Target, a DUF3263 domain-containing protein from Rhodococcus: MSDERSRMMALAERWYRFGGGNPEDIMVEFGITEAVFFARLRQLLACSPELMSHPISQAIDDVAAGRLSAIGSGHSQGAQPIDRRPEAKSA

Starting binder, an antibody Fv: VH: QVQLVQSGAEVKKPGASVKVSCKASGYTFTDSAISWVRQAPGQGIEWMGWILPSNGKTNYAQKVQGRVTMTTDRSTSTAYMDLRSLRSDDTAVYYCAREYIDRGPAAPGGYTMDVWGQGTTVTVSS VL: DVVMTQSPLSLPVTLGQPASISCRSSQSLDFHLLKNVLNWFQQRPGQSPRRLIYKGSNRDSGVPDRFSGSGSGTDFTLKISRVEAEDVGFYYCMQDMLSPDTFGGGTKVEIK

Co-folded model of the target and the binder:
């Protein structure tokens, strides 16, 4: 449908197997926070019944719901406390 | 050039654990996932799980869930796979592979396991 | 899990002749923007696997053009237009659309 909706689905389909994508990639592509992105993604899927019947769309929706829940609660997802070390640029 | 170099062969007894390393070079380590697979003698390839070096997230195959831990060290660009409570049917060659993840506007999918390590033979025998 | 079924399991071929390997998935590997999420790997004797084809038909860098991939949905084919001695080994298809990643059982290509 819309170009933005197609790009949102592309990111979701690319990343759902890997936890849904990182907030930096979402900001670069869409100029929005992950909270806004995943809320819109869930709305897009809810309004697309033909997509939602497929197990991949259900998995994408589950990932989006999990990301929103983690943000809303402010909890760590089993991760360590935030480390002040620079983000890795090593390869 | 992109390269994955794994640690050497291991011989273990049942009940022990093994930790295999996979050192990456030639690319930005945090830009890709690392998958682990194994191949038992004369058998096909079995996926074990992946890890994202960027944030430490993992996903493990159900068959090894509870016995495997995957970690990374970003300062050395090294991934690790630790398999515990070893059994004889864990005897296999273990491979790490880079999961290339295209971040561009191109269509998603189909970009996995583009570079493989040389393999690490783990033999579990009494 | 998506089941990947390869045929044949063993493929003896004459040097210089074509070879064809089939891979069938238990579910379509085509969903919305995810098109033909199917890879082909070559494993030469004593070596680690090497990716040949990704997304059904895209040849990896450095892979000779005698290798081609085709198919869609649930049915995929790897073709070698003229088999060479270096093509001996095992070939695996693999899907990575749905977790877990699953591989076909492999096809042994050998020279007759």
């Amino acid at each position: 449908m819309s170009d933005e909706r197609s790009r949102m689905m592309a990111l979701a389909e690319r990343w759902y197997r890997f936890g849904g994508g990182n907030p930096e990639d979402i900001m670069v592509e869409f100029g929005i926070t992950e909270a806004v992105f995943f809320a819109r993604l869930r709305q897009l899927l809810a309004c697309s019944p033909e997509l939602m019947s497929h197990p991949i769309s259900q998995a994408i929706d589950d990932v989006a719901a999990g990301r929103l829940s983690a943000i809303g609660s402010g909890h760590s997802q089993g991760a360590q406390p935030i480390d002040r070390r620079p983000e890795a640029k090593s390869a | 050039q992109v390269q994955l170099v794994q640690s050497g062969a291991e011989v273990k007894k049942p009940g022990a654990s093994v930790k295999v390393s996979c050192k990456a070079s030639g690319y930005t380590f945090t830009d890709s996932a690392i998958s682990w697979v194994r191949q038992a003698p004369g058998q096909g390839i079995e996926w074990m799980g992946w890890i994202l070096p960027s944030n430490g997230k993992t996903n493990y195959a159900q068959k090894v869930q509870g016995r495997v831990t995957m970690t990374t060290d970003r300062s050395t660009s090294t991934a690790y796979m630790d398999l515990r409570s070893l059994r004889s049917d864990d005897t296999a060659v273990y491979y790490c592979a880079r999961e290339y993840i295209d971040r561009g506007p191109a269509a998603p999918g189909g970009y996995t396991m583009d570079v493989w390590g040389q393999g690490t033979t783990v033999t579990v025998s009494s | 899990d998506v089941v990947m079924t390869q045929s044949p399991l063993s493929l003896p071929v004459t040097l210089g002749q074509p070879a064809s390997i089939s891979c069938r998935s238990s579910q379509s590997l085509d969903f919305h923007l995810l098109k033909n999420v199917l890879n082909w790997f070559q494993q030469r004797p004593g070596q680690s696997p090497r990716r040949l084809i990704y997304k059904g038909s895209n040849r990896d860098s450095g892979v000779p053009d005698r290798f081609s991939g085709s198919g869609s949905g649930t049915d995929f084919t790897l073709k070698i237009s003229r088999v060479e001695a270096e093509d001996v080994g095992f070939y695996y298809c693999m899907q990575d659309m749905l977790s877990p990643d699953t591989f076909g059982g492999g096809t042994k290509v050998e020279i007759k």

Binder residues are marked HC (heavy chain) or LC (light chain) and numbered sequentially along each chain; unmarked residues are the target's. The site centers on the mostly helical stretch from M9 to F18. The heavy chain meets R14, W15, R17, F18 and nearby D25, while the light chain covers M9, E13, Y16 and R17 and reaches L51, H54 and I56. All structures and outcomes here are computed, not measured.

Problem: HC A33, in CDR-H1, rests against F18. How would predicted binding shift with HC A33V?

Solution: It would probably not shift. The valine still meets F18, and HC E99 gains a salt bridge to R17, but HC L52 loses F18. These changes may cancel, and the starting design stays.

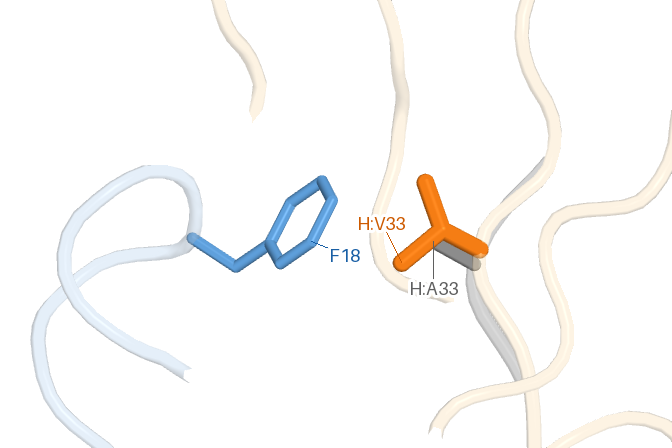
HC A33V beside F18, with the old side chain gray, the new one orange and target residues blue. Here and below, any dashes link polar atoms that lie close in one sampled model; only those that persist from model to model count as bonds in the text.

Problem: HC S54 (CDR-H2) and HC G109 (CDR-H3) have no steady target contact, while LC F31 (CDR-L1) touches E13, L51, H54 and I56. How does HC S54Y + HC G109Y + LC F31Y compare with the best design so far?

Solution: It probably matches it and is set aside. HC Y54 meets N22 and P23 and hydrogen-bonds to the G21 backbone, and HC Y109 grazes R14. LC Y31 trades L51 for I60 and a hydrogen bond to S57. However, the binder repositions, and HC A106 and HC P108 lose contacts around R14, perhaps offsetting the gains.

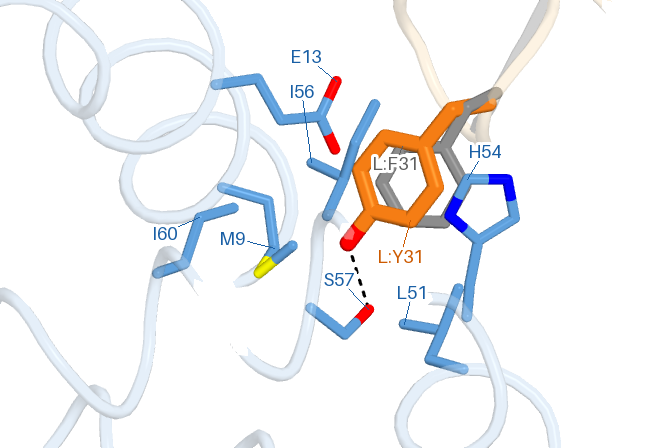
LC F31Y near E13, H54, I56, S57 and I60.

Problem: HC A33 touches F18, HC S54 is free, and LC F31 lies against E13, L51, H54 and I56. Is HC A33V + HC S54Y + LC F31Y predicted to outperform the best design so far?

Solution: Yes, and all three swaps carry forward. HC V33 keeps F18, HC Y54 meets N22, and HC E99 pairs with R17, though HC R103 loses W15 and LC L34 loses I56. LC Y31 again reaches I60 and hydrogen-bonds to S57. Tyrosine plausibly suits this partly polar patch by adding a hydroxyl to the ring, but no swap can take sole credit.

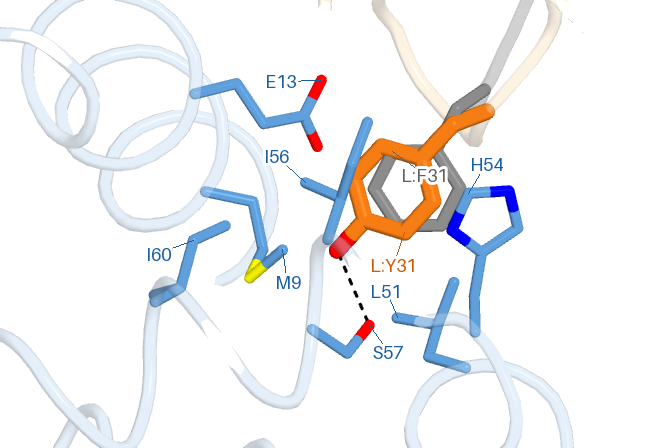
LC F31Y among E13, L51, H54, I56, S57 and I60.

Problem: LC Y31 spans E13, H54, I56, S57 and I60. LC M97, in CDR-L3, touches I56 and makes a backbone hydrogen bond with Y16. What would LC Y31H + LC M97I do to predicted binding?

Solution: It would likely weaken, so neither swap is kept. LC H31 retains only I56, and LC I97 keeps the Y16 bond but loses I56. The binder moves, and LC L34 leaves E13. The smaller histidine and the beta-branched isoleucine may each cover this surface less well, but their effects cannot be separated.

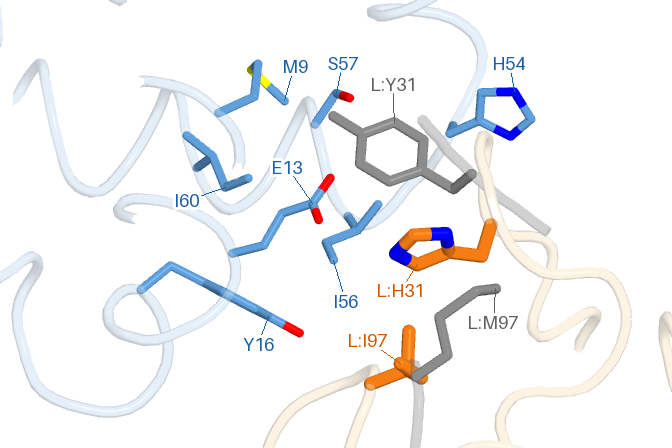
LC Y31H + LC M97I near E13, Y16, H54, I56 and S57.

Problem: LC L33, in CDR-L1, lies on M9, A10 and E13, with a backbone hydrogen bond to E13. LC M97 contacts Y16 and I56. How does LC L33F + LC M97L fare against the best design so far?

Solution: It probably outperforms it, and both swaps are kept. LC F33 holds the old contacts and extends to S6, while LC L97 preserves both Y16 and I56. LC L34 loses its backbone bond to E13. The larger ring plausibly covers more of the helix face, though the leucine may contribute too.

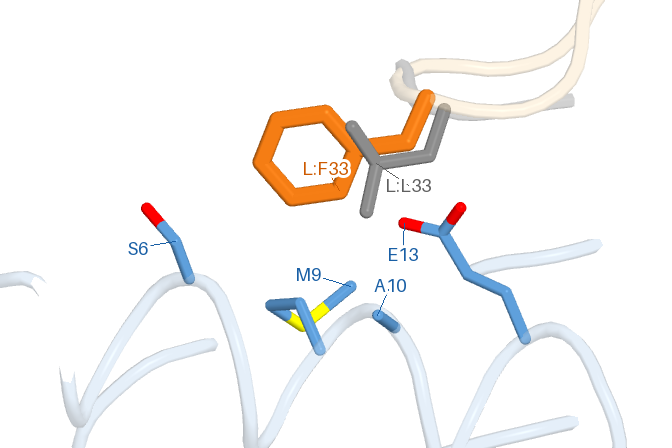
LC L33F against S6, M9, A10 and E13.

Problem: HC D31 (CDR-H1) and HC Y100 (CDR-H3) make no lasting contact, and HC A107 touches R14. Is HC D31V + HC Y100I + HC A107Q expected to bind more tightly than the best design so far?

Solution: No, it is predicted to be on par and is not adopted. None of the new side chains holds the target steadily, while HC D102 settles against R14. These positions seem to contribute little.

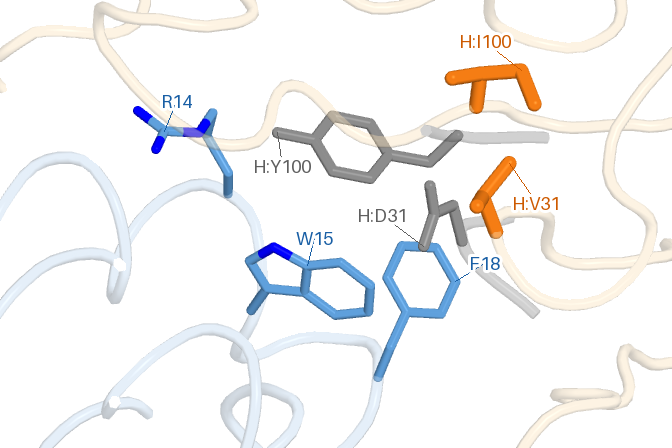
HC Y100I + HC D31V, shown with R14, W15 and F18.

Problem: LC L98, in CDR-L3, touches I56. How would predicted binding respond to LC L98F?

Solution: It would probably strengthen, and the swap carries forward. The phenylalanine keeps I56 and adds H54. Since this is the only swap, the gain belongs to it, likely because a broad aromatic ring can reach the histidine while still covering the nonpolar isoleucine.

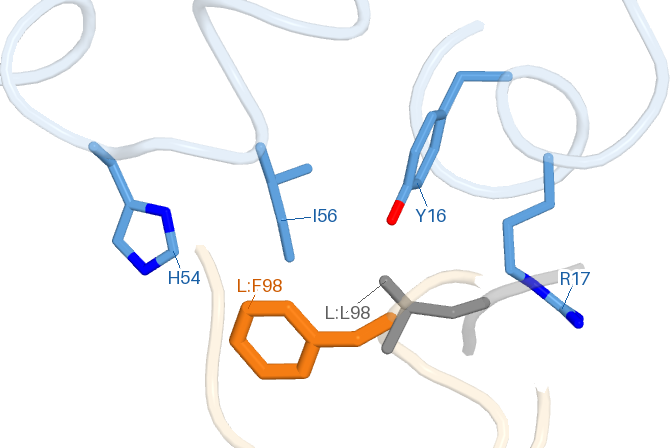
LC L98F near Y16, R17, H54 and I56.

Problem: HC G109 has no steady partner on the target. How does HC G109Y alone compare with the best design so far?

Solution: It probably matches it, and the glycine stays. The tyrosine finds no lasting contact either, so its bulk appears to be tolerated but unused.

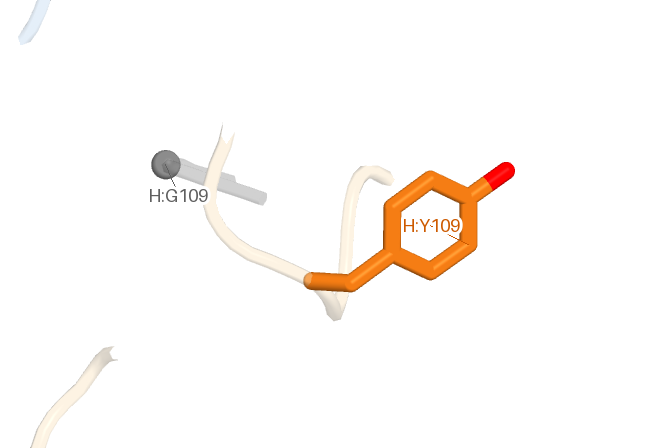
HC G109Y, with the old binder laid onto the new pose and no target residue close enough to draw.

Problem: LC D96, in CDR-L3, lies against R17, forming a salt bridge and a backbone hydrogen bond. Is LC D96N predicted to beat the best design so far?

Solution: No, it comes out about level and is not kept. The neutral asparagine retains only the backbone bond, and HC D102 gains a backbone bond to R14. The lost charge may matter little because HC E99 and LC D101 also pair with R17.

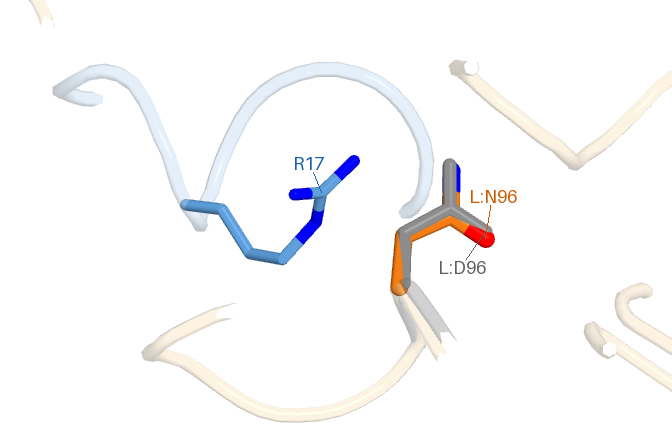
LC D96N beside R17.

Problem: HC G109 is free of the target, and LC F98 touches H54 and I56. Which way would HC G109Y + LC F98L move predicted binding?

Solution: It would likely weaken, and the variant is dropped. HC Y109 only brushes R14, and LC L98 loses H54. Because HC G109Y alone is neutral, removing the LC F98 ring is the likely cause.

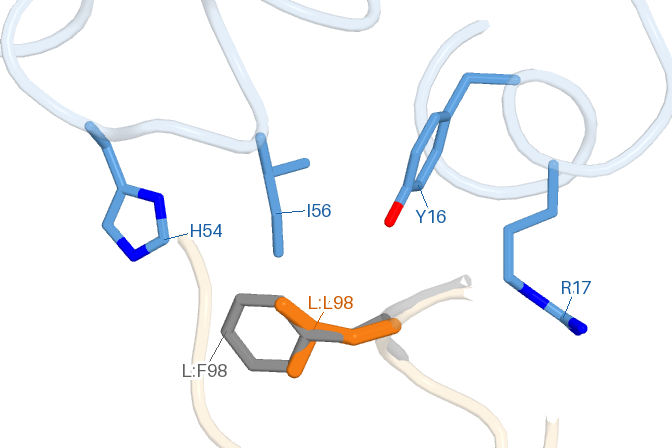
LC F98L near Y16, R17, H54 and I56.

Problem: HC D102, in CDR-H3, forms a salt bridge with R14. How does HC D102I stand against the best design so far?

Solution: It probably matches it, so the aspartate remains. Isoleucine cannot pair with a charge, but the position makes a backbone hydrogen bond with R14. The salt bridge may be worth little, as is common when water competes for both partners.

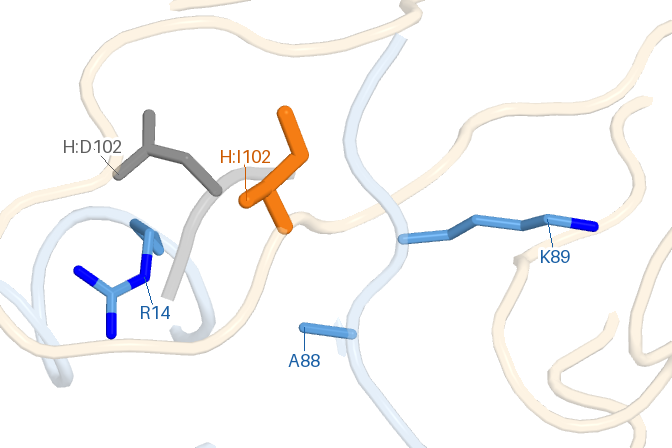
HC D102I with R14, A88 and K89.

Problem: HC D102 pairs with R14, while HC G109 and HC G110 lack steady contacts. Does the prediction put HC D102Y + HC G109Y + HC G110D ahead of the best design so far?

Solution: No, the two are on par, and nothing is carried forward. HC Y102 leans on R14, HC D110 takes over the salt bridge, and HC Y109 stays free. Moving the charge pair seems to bring no net gain.

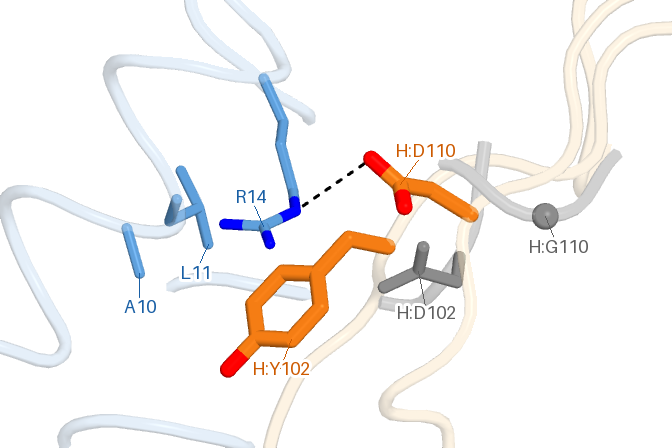
HC D102Y + HC G110D near A10, L11 and R14.

Problem: With HC D102 still salt-bridged to R14, how would HC D102Y alone affect predicted binding?

Solution: It would probably not change, and the swap is left out. The tyrosine only skims R14, and the binder sits differently. With no replacement acid introduced, this supports the idea that the bridge is dispensable.

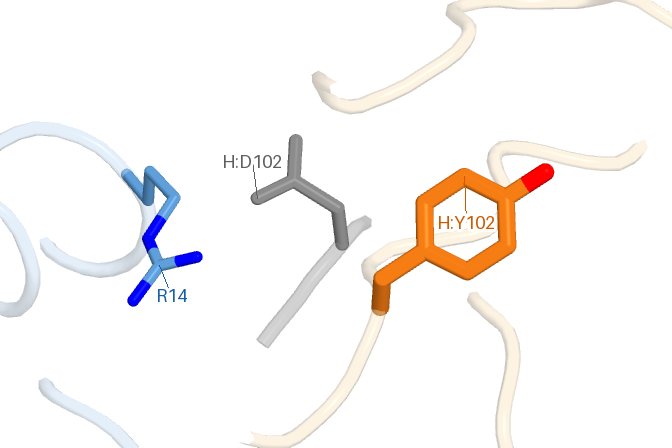
HC D102Y beside R14.

Problem: HC D102 pairs with R14, HC G109 is free, and LC F98 covers H54 and I56. How does HC D102Y + HC G109Y + LC F98L compare with the best design so far?

Solution: It probably underperforms it and is discarded. HC Y102 lightly touches A10, R14 and W15, and HC Y109 rests on R14, but LC L98 loses H54 and LC F33 loses A10. Each heavy-chain swap is neutral alone, which again points to LC F98L.

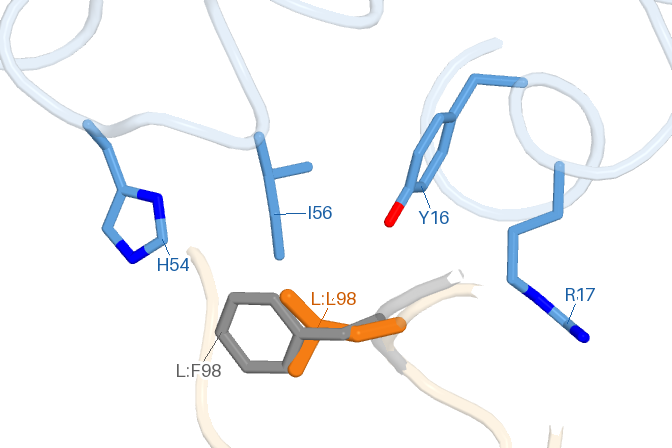
LC F98L with Y16, R17, H54 and I56.

Problem: HC G109 has no steady contact, LC D96 pairs with R17, and LC F98 meets H54 and I56. Is HC G109Y + LC D96N + LC F98L expected to outperform the best design so far?

Solution: No, it is predicted to underperform and is not kept. HC Y109 lies against R14, LC N96 keeps only its backbone bond to R17, and LC L98 gives up H54. The first two swaps are individually neutral, so the missing ring is again the likely cost.

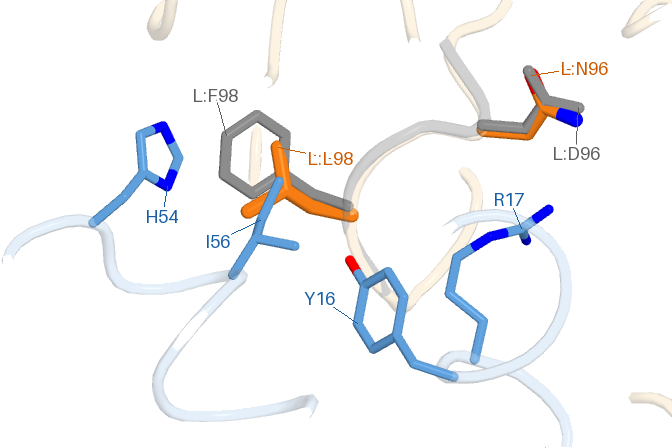
LC F98L + LC D96N near Y16, R17, H54 and I56.

Problem: HC I101, in CDR-H3, touches W15, while HC D102 and LC D96 form salt bridges with R14 and R17. How would predicted binding shift with HC I101L + HC D102Y + LC D96N?

Solution: It would probably not shift, so the swaps are not adopted. HC L101 keeps W15 and adds F18, HC Y102 grazes R14, and LC N96 holds its backbone bond. Losing both bridges is tolerated, though the leucine's added contact could mask a small cost.

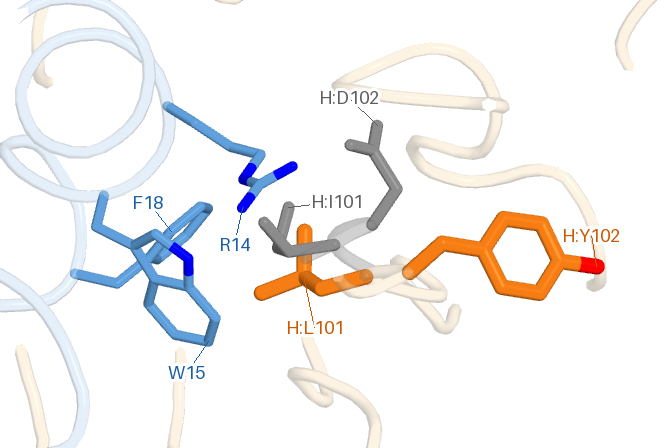
HC I101L + HC D102Y near R14, W15 and F18.

The best design overall carries HC A33V + HC S54Y + LC F31Y + LC L33F + LC M97L + LC L98F. Its interface is modelled with confidence, and it is predicted to bind far better than the starting design.

Final sequence: VH: QVQLVQSGAEVKKPGASVKVSCKASGYTFTDSVISWVRQAPGQGIEWMGWILPYNGKTNYAQKVQGRVTMTTDRSTSTAYMDLRSLRSDDTAVYYCAREYIDRGPAAPGGYTMDVWGQGTTVTVSS VL: DVVMTQSPLSLPVTLGQPASISCRSSQSLDYHFLKNVLNWFQQRPGQSPRRLIYKGSNRDSGVPDRFSGSGSGTDFTLKISRVEAEDVGFYYCMQDLFSPDTFGGGTKVEIK

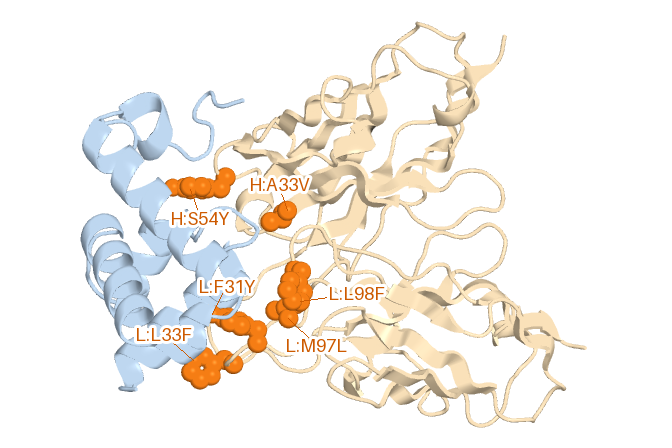
The whole final complex, with the target pale blue, the binder pale orange and side chains that differ from the start as orange spheres.

The predictions favor aromatic side chains on the light-chain loops. The clearest case is phenylalanine at LC 98, against H54 and I56. With evidence only from combined swaps, they also favor tyrosine at LC 31 for S57 and I60, phenylalanine at LC 33 along the helix from S6 to E13, and leucine at LC 97 beside I56. LC H32 hydrogen-bonds to E13 in both the starting and final designs.

On the heavy chain, the favored design sets nonpolar HC V33 and HC W50 against F18, HC I101 against W15 and HC Y54 against N22, while HC R103 pairs with D25. Acidic residues meet R17, although the charge at LC 96 appears optional, as does the one at HC 102 facing R14. Bulk at HC 109 brings no predicted benefit. The predictions argue against returning LC 98 to leucine, and against combining histidine at LC 31 with isoleucine at LC 97.